Engineer: The target is a YdhG-like domain-containing protein from Bacteroidota: MSRQEIDNFYLNLSEPNRGCMLSLRSILSNCHPDITQEWKYRLPFFYLKGKMFCYLWMDKKTTHPYIGFTDGGQMEHPSLIQGDRKRMKILLIDPNNDIPLNLLKKVLNEALALRS

The starting nanobody, numbered sequentially along its chain, is: EVQLLESGGGLVQPGGSLRLSCAASGFTVGDYDMSWVRQAPGKGPEWVSGINPDLDPTYYADSVQGRFTISRDNSKNTLYLQMNSLRAEDTAVYYCARNVDGDTSTGDENQRFDSRGQGTLVTVSS

Structure prediction before any mutation:
């Protein structure tokens, strides 16, 4: 079942990424009551009202966690990185530091506003 | 007009390797979510692997994880599937497919495609 695949993704991470990713999972799951956790593209996605909203992964170069935003191309926050992506942008999270909650809240609020 | 042409199939022994190619025309392969799908005789289609221009990782069905590698060459507008450590159960017609843009489905087995080729046959037998 997809919930078991999602849980296994987090359980198989090594520290410091596992603790960081579990915290991000909690924050993202709770940022809106209509968020659901889904397994799509073999990634832990978060859907908002049945549509892809964001996902969690690790940057290949730095191994750092990041949040990928489906509507990234419509978002302008300077901490978001598009790279070679066509429509999505990412927010990198350094797992060796506290999660920057004020920054994350601003980015999430922008992403949620695009869906209202 | 969107066209996808698969090639590179053939007969191979278990443990062997093949590289499939998919030449695309009518669109830029690097702009779309793309997949390989296979259909074994008498069975329904099975999604195998995908690559998405917005995602860093390529992704794979559990049955092929670690053995198959999807890639693309944008200069040739071509998608590839490198298949290693082939097994008899990999025998199938392999299709290159373009995923529906903006697909909201969940789970890998429920993916939707708006285009696919005629396929290339891979036979793995001892």
């Amino acid at each position: 079942m997809s919930r078991q695949e999602i849980d296994n993704f987090y359980l198989n991470l090594s520290e410091p990424n596992r603790g960081c990713m579990l915290s991000l999972r909690s924050i993202l799951s709770n940022c809106h009551p209509d968020i659901t956790q889904e397994w799509k593209y073999r990634l832990p996605f978060f859907y908002l009202k049945g549509k892809m909203f964001c996902y969690l992964w690790m940057d290949k170069k730095t191994t750092h966690p990041y949040i990928g935003f489906t509507d990234g191309g419509q978002m302008e926050h300077p901490s978001l990185i598009q790279g070679d992506r066509k429509r999505m942008k990412i927010l990198l999270i350094d797992p060796n530091n506290d999660i920057p909650l004020n920054l994350l809240k601003k980015v999430l609020n922008e992403a949620l506003a695009l869906r209202s | 007009e969107v066209q996808l042409l698969e090639s590179g199939g053939g007969l191979v022994q278990p443990g062997g390797s093949l590289r499939l190619s998919c030449a695309a025309s009518g669109f830029t392969v690097g702009d779309y979510d793309m997949s390989w799908v296979r259909q074994a005789p008498g069975k329904g289609p099975e999604w195998v692997s995908g690559i998405n221009p917005d995602l860093d990782p390529t992704y794979y069905a559990d049955s092929v994880q670690g053995r198959f590698t999807i890639s693309r060459d944008n200069s040739k507008n071509t998608l590839y599937l490198q298949m290693n450590s082939l097994r008899a159960e990999d025998t199938a017609v392999y299709y290159c497919a373009r995923n529906v843009d903006g697909d909201t489905s969940t789970g890998d087995e429920n993916q939707r495609f708006d285009s696919r080729g005629q396929g290339t046959l891979v036979t793995v037998s001892s």

Analyst: Every structure and outcome here is a model's prediction about the interface, not a laboratory measurement.

Engineer: What does D101L do in the binder's CDR3?

Analyst: It is predicted to be strongly deleterious. Asp101 forms a salt bridge with target Arg87, and with leucine the model cannot place the binder reliably. Losing the charge pair is a plausible cause. The starting design remains the baseline.

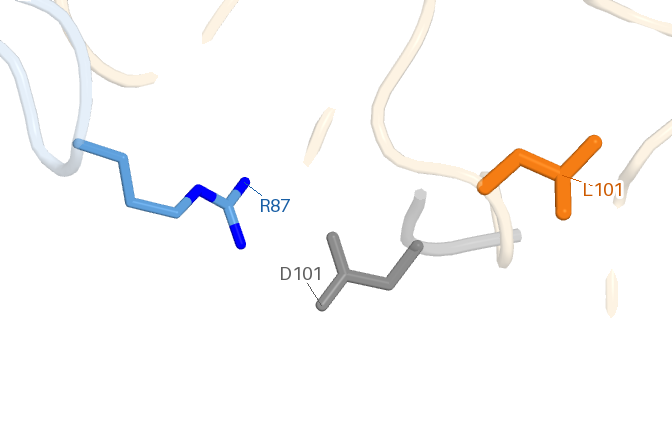
D101L beside target Arg87, overlaid on the earlier pose, with the old side chain gray, the new one orange and target residues blue. Dashes in these pictures mark polar contacts in a single prediction; the text counts only contacts that most of the models share.

Engineer: How about L55N/D108F?

Analyst: By the model, this design is far less likely to bind. Leu55 in CDR2 nestles against target Tyr41, Leu43, Tyr55 and Met88, while Asp108 in CDR3 only grazes target Lys40. No dependable pose emerges afterward. Polar asparagine probably suits that hydrophobic patch poorly, though either substitution could contribute.

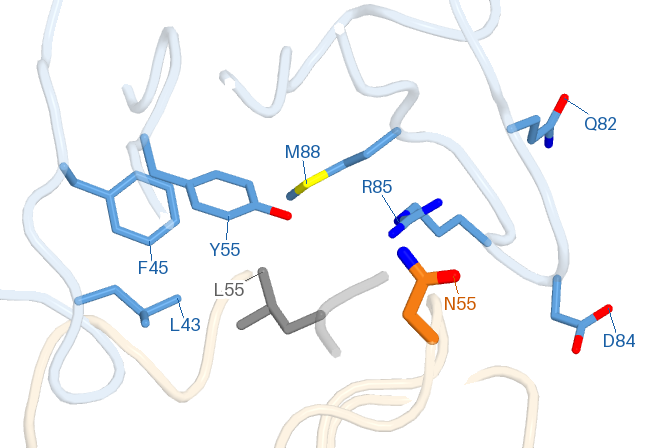
L55N overlaid on the earlier pose, with target residues including Leu43, Phe45, Tyr55 and Met88.

Engineer: And L55I?

Analyst: That is predicted to be strongly beneficial and becomes the baseline. Isoleucine keeps target Tyr41, Tyr55 and Met88, and trades Leu43 for Phe45. Binder Asn52 gains a hydrogen bond to target Tyr41, although binder Asp54 loses its salt bridge to Arg87. Branching closer to the backbone may fit the patch better while preserving hydrophobic character.

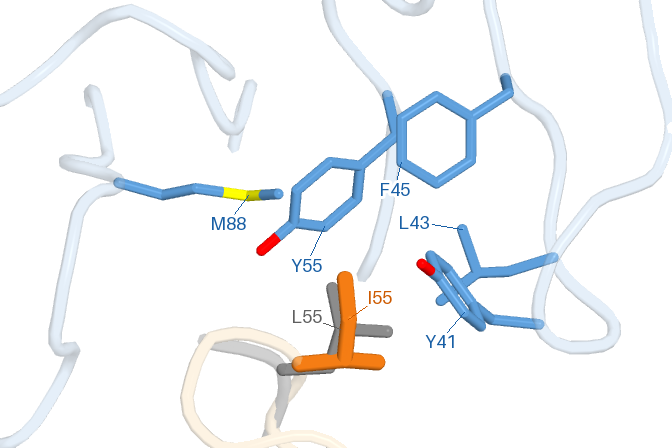
L55I among target Tyr41, Leu43, Phe45, Tyr55 and Met88.

Engineer: What happens with D33Y in CDR1?

Analyst: Predicted binding becomes much less likely. Asp33 rests against target Tyr41 and hydrogen-bonds to it, whereas tyrosine finds no stable partner. The binder shifts, and its Tyr60 and Asp62 lose their links to target Arg42. The ring may be too bulky for the original arrangement.

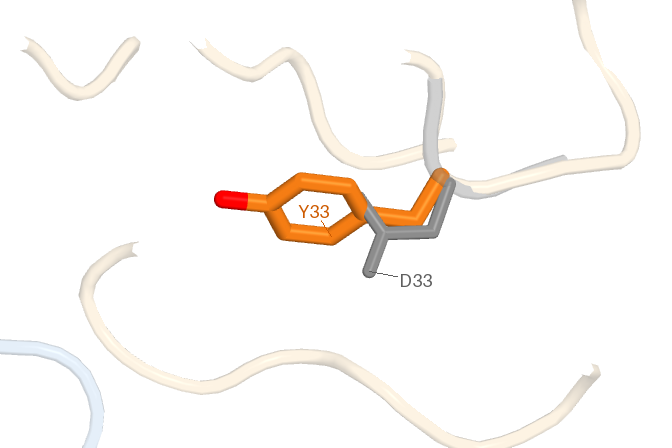
D33Y, with the earlier binder overlaid on the new pose.

Engineer: And P57K in CDR2?

Analyst: The prediction is strongly deleterious. Pro57 lies against target Leu43 and Trp57, and lysine retains only the tryptophan. The pose moves, separating binder Ile55 from target Met88 and breaking the salt bridge from binder Asp56 to target Arg85. Proline's compact, rigid ring probably helps position its neighbors.

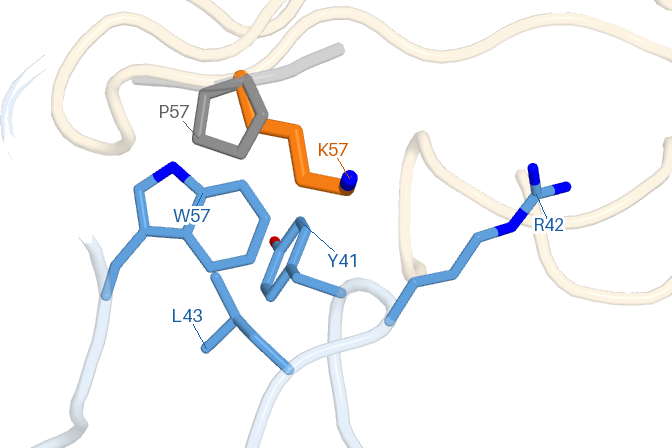
P57K with target Tyr41, Arg42, Leu43 and Trp57.

Engineer: How does Y59S/T104V fare?

Analyst: It is far less likely to bind, by the model. Tyr59 in CDR2 contacts target Tyr41 and Arg42, but serine reaches only Tyr41. In CDR3, position 104 exchanges a backbone hydrogen bond to target Tyr47 for glancing contact with Met52 and Met88. The binder also shifts, and the two substitutions' effects cannot be separated.

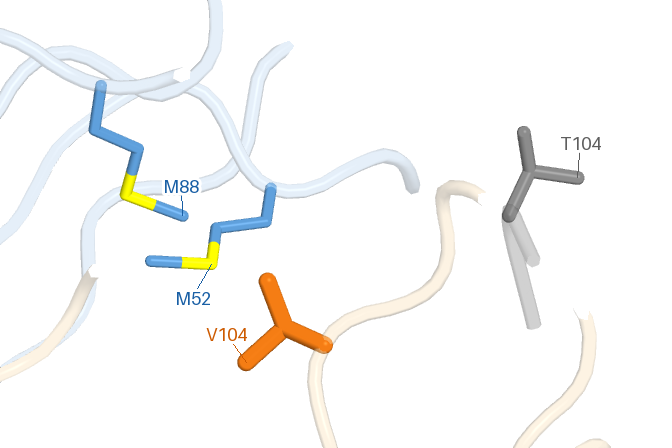
T104V near target Met52 and Met88, with the earlier binder overlaid on the new pose.

Engineer: What about G102D in CDR3?

Analyst: It is predicted to be beneficial, and joins L55I in the baseline. Glycine has no consistent partner, and aspartate merely brushes target Met52. However, binder Asp103 gains packing against target Lys51 and a backbone hydrogen bond with Met52, and binder Asp54 recovers its salt bridge to Arg87. Some hydrogen bonds disappear elsewhere. The benefit may be indirect, through the loop's shape.

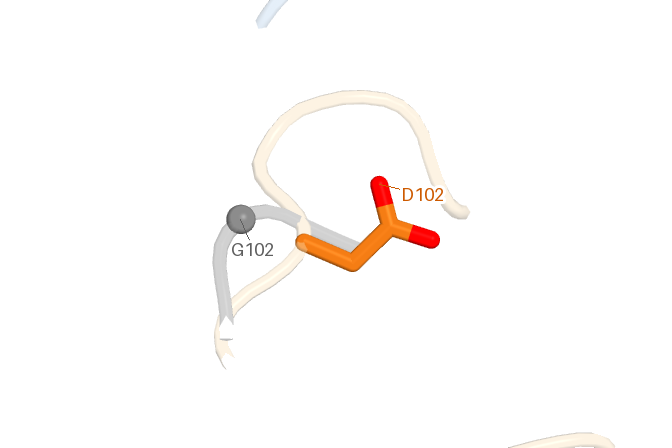
G102D in the binder.

Engineer: What does I55Q do?

Analyst: The model rates it strongly deleterious. Ile55 sits against target Tyr41, Phe45, Tyr55 and Met88, and glutamine leaves no trustworthy pose. Burying an amide without hydrogen-bond partners is costly, which may explain the result.

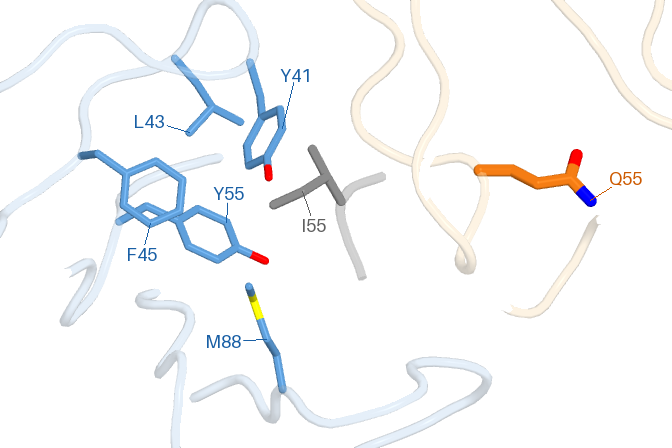
I55Q overlaid on the earlier pose, with target Tyr41, Leu43, Phe45, Tyr55 and Met88.

Engineer: And N52H/G107S?

Analyst: This design is more likely to bind, by the model, so both enter the baseline. In CDR2, His52 packs against target Tyr41 where asparagine made a hydrogen bond. In CDR3, Ser107 keeps the backbone hydrogen bond to target Lys40 but drops the one with Trp39. Binder Asp108 gains a salt bridge to target Lys40, while binder Asp54 and Asp62 lose theirs. Neither substitution can be credited alone.

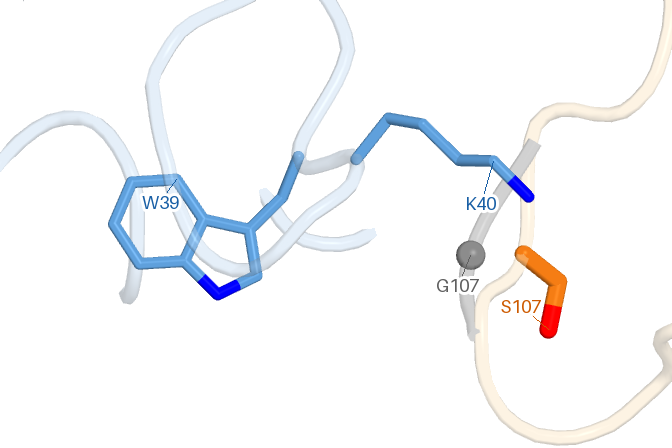
G107S beside target Trp39 and Lys40.

Engineer: How does Y59F compare?

Analyst: It is predicted to be neutral, so the baseline keeps tyrosine. Phenylalanine covers the same target residues, Tyr41 and Arg42, suggesting that the ring does the work and the hydroxyl is dispensable. Polar contacts gained elsewhere bring no clear advantage.

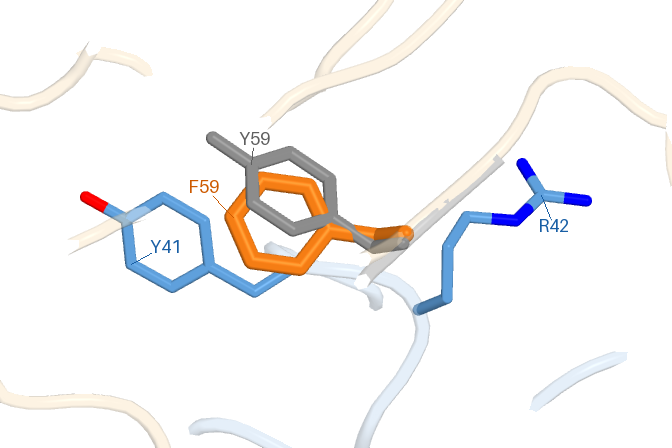
Y59F with target Tyr41 and Arg42.

Engineer: What about D102W?

Analyst: Modelled binding becomes less likely. Where aspartate only skims target Met52, tryptophan packs against Met52 and Met88, and its backbone hydrogen-bonds to Lys40. But binder Asp101 loses its salt bridge to target Arg87, and binder Asp103 its packing against Lys51. Accommodating the large ring may cost the loop more than it gains.

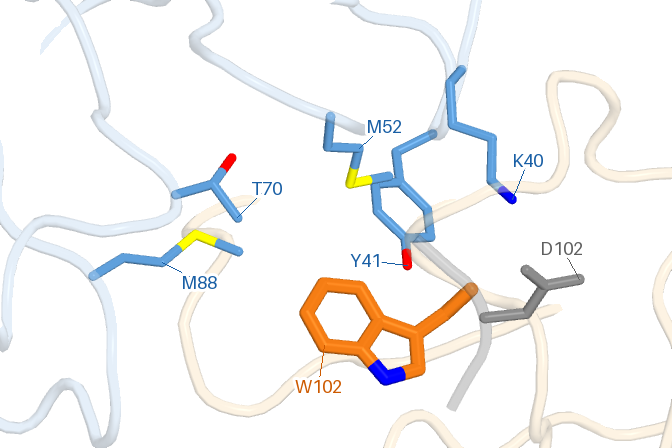
D102W with target Lys40, Tyr41, Met52, Thr70 and Met88.

Engineer: And D31Y in CDR1?

Analyst: The predicted effect is neutral, and the baseline stands. A salt bridge with target Lys86 gives way to packing against the same lysine. Its charged tip and long hydrocarbon stem apparently accommodate either kind of partner.

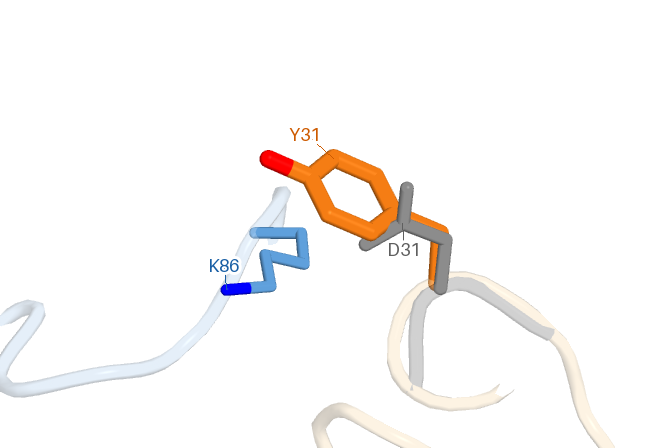
D31Y beside target Lys86.

Engineer: What happens with I55E?

Analyst: The design is far less likely to bind, according to the model. Isoleucine contacts target Tyr41, Tyr55 and Met88 in this baseline, while glutamate yields no convincing placement. Stripping water from a carboxylate to bury it there is probably too expensive.

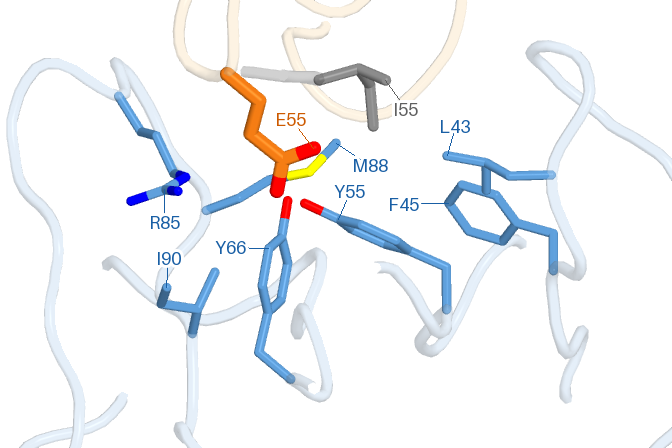
I55E overlaid on the earlier pose, with target residues including Leu43, Phe45, Tyr55 and Met88.

Engineer: And D54E, next door in CDR2?

Analyst: It comes out neutral in the prediction and is not retained. Asp54 lies along target Arg85, Lys86 and Met88, hydrogen-bonding to the backbone of Lys86 and Arg87. Glutamate preserves those interactions and reaches the Met88 backbone too. Binder Asp101 loses its salt bridge to target Arg87, perhaps offsetting the gain.

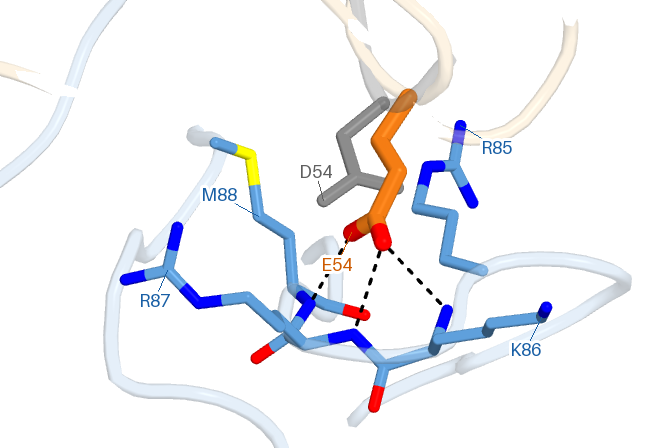
D54E with target Arg85, Lys86, Arg87 and Met88.

Engineer: What does E109D do in CDR3?

Analyst: Binding is about equally likely, by the model, so Glu109 stays. Both acids form a salt bridge with target Arg42, suggesting that this pairing tolerates a shorter side chain.

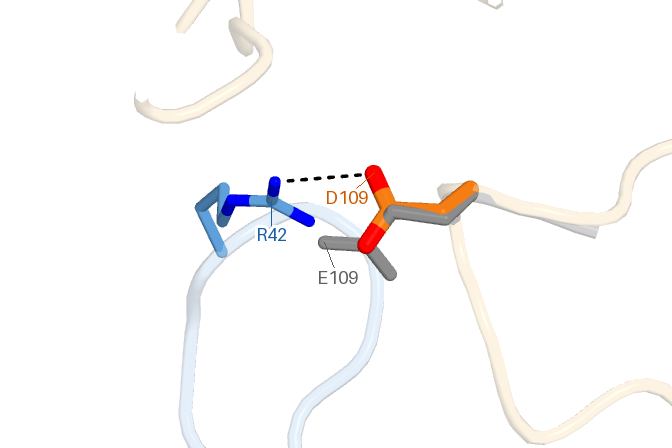
E109D beside target Arg42.

Engineer: How about P57A/S107D?

Analyst: The pair is predicted to be deleterious. Alanine keeps contact with target Trp57 but loses Leu43, and Asp107 only grazes target Lys40 where serine's backbone made a hydrogen bond. Binder Asp56 also loses its bonds to target Tyr66 and Arg85. A disturbed CDR2 is plausible, but either substitution may be responsible.

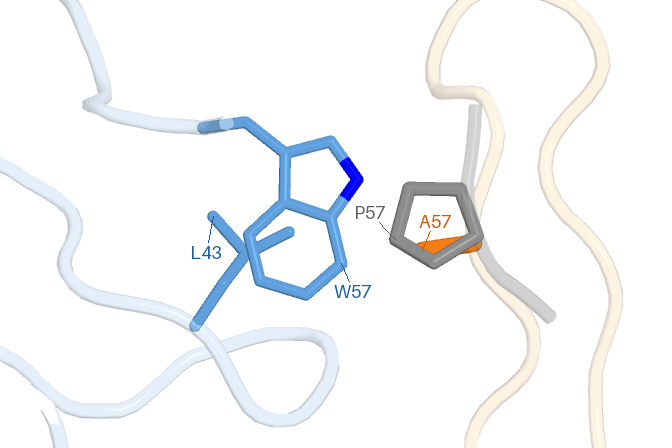
P57A with target Leu43 and Trp57.

Engineer: And P57W?

Analyst: The model finds it less likely to bind. The new tryptophan keeps proline's contacts with target Leu43 and Trp57 and adds a hydrogen bond to the target's Tyr41 backbone. Yet binder Ile55 parts from target Met88, and binder Asp56 loses its hydrogen bond to Tyr66. As with lysine and alanine, the cost seems to fall partly on neighboring residues.

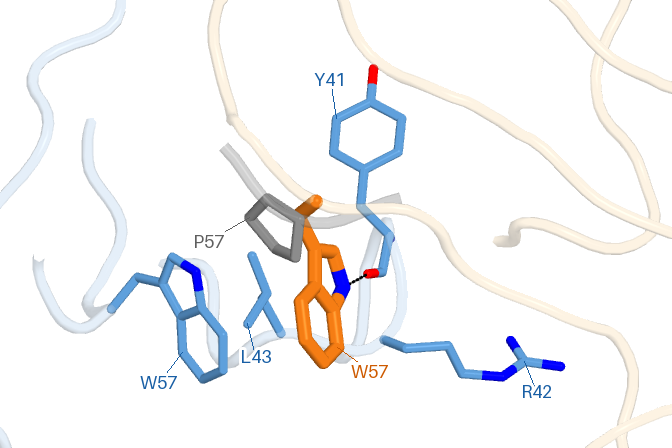
P57W with target Tyr41, Arg42, Leu43 and Trp57.

Engineer: What about D54M/S105Q?

Analyst: That is predicted to be strongly deleterious. Methionine touches target Thr70, Arg87 and Met88, but lacks aspartate's hydrogen bonds to the target backbone. In CDR3, Gln105 keeps a backbone hydrogen bond to target Tyr47 while losing serine's bond to Lys40. The salt bridge from binder Asp101 to target Arg87 also goes. These polar losses probably matter, though neither substitution is isolated.

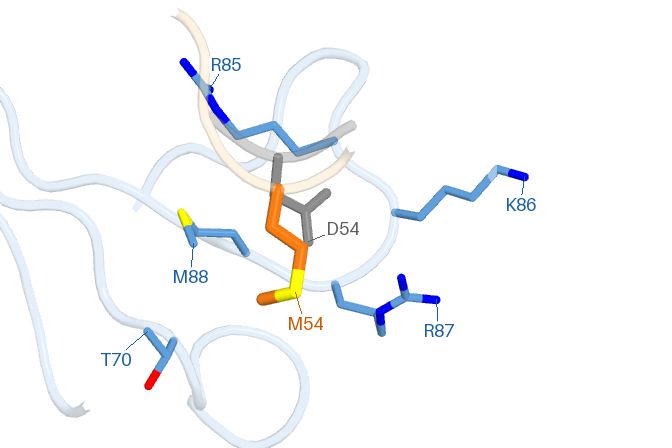
D54M with target Thr70, Arg85, Lys86, Arg87 and Met88.

Engineer: Which design ranks best overall?

Analyst: The one carrying N52H/L55I/G102D/G107S. By the model, it is far more likely to bind than the start, and its interface is predicted with confidence. Its sequence is: EVQLLESGGGLVQPGGSLRLSCAASGFTVGDYDMSWVRQAPGKGPEWVSGIHPDIDPTYYADSVQGRFTISRDNSKNTLYLQMNSLRAEDTAVYYCARNVDDDTSTSDENQRFDSRGQGTLVTVSS

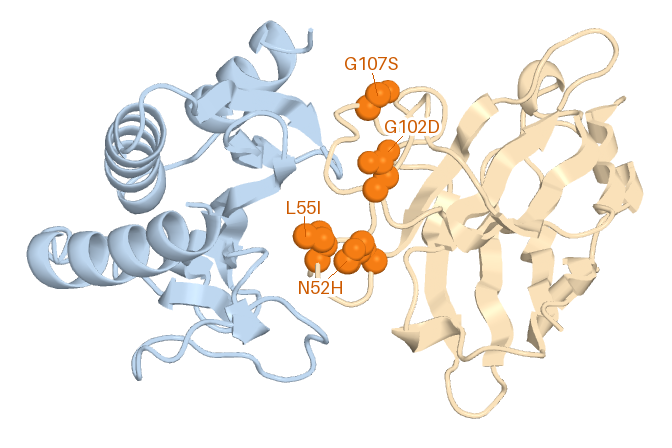
The final complex, with the target pale blue, the binder pale orange and side chains that differ from the start as orange spheres.

Engineer: What does this target want from a binder?

Analyst: The predictions favor a hydrophobic CDR2 center surrounded by acidic residues. Binder position 55 does best with isoleucine, against target Tyr41, Tyr55 and Met88. Proline is preferred at 57, against target Leu43 and Trp57, and either tyrosine or phenylalanine serves at 59.

Around that center, they favor an acid of either length at binder position 54, facing the backbone of target Lys86 and Arg87. Binder Asp56 pairs with target Arg85, Asp101 with Arg87, Asp108 with Lys40 and Arg42, and either acid at 109 with Arg42. The binder also benefits from Asp102, and from His52 and Ser107 taken together.

They disfavor polar or charged side chains at binder position 55, replacing Pro57, leucine at 101, and large aromatics at 33 or 102. Extra contacts at one position are a poor guide when its neighbors lose theirs.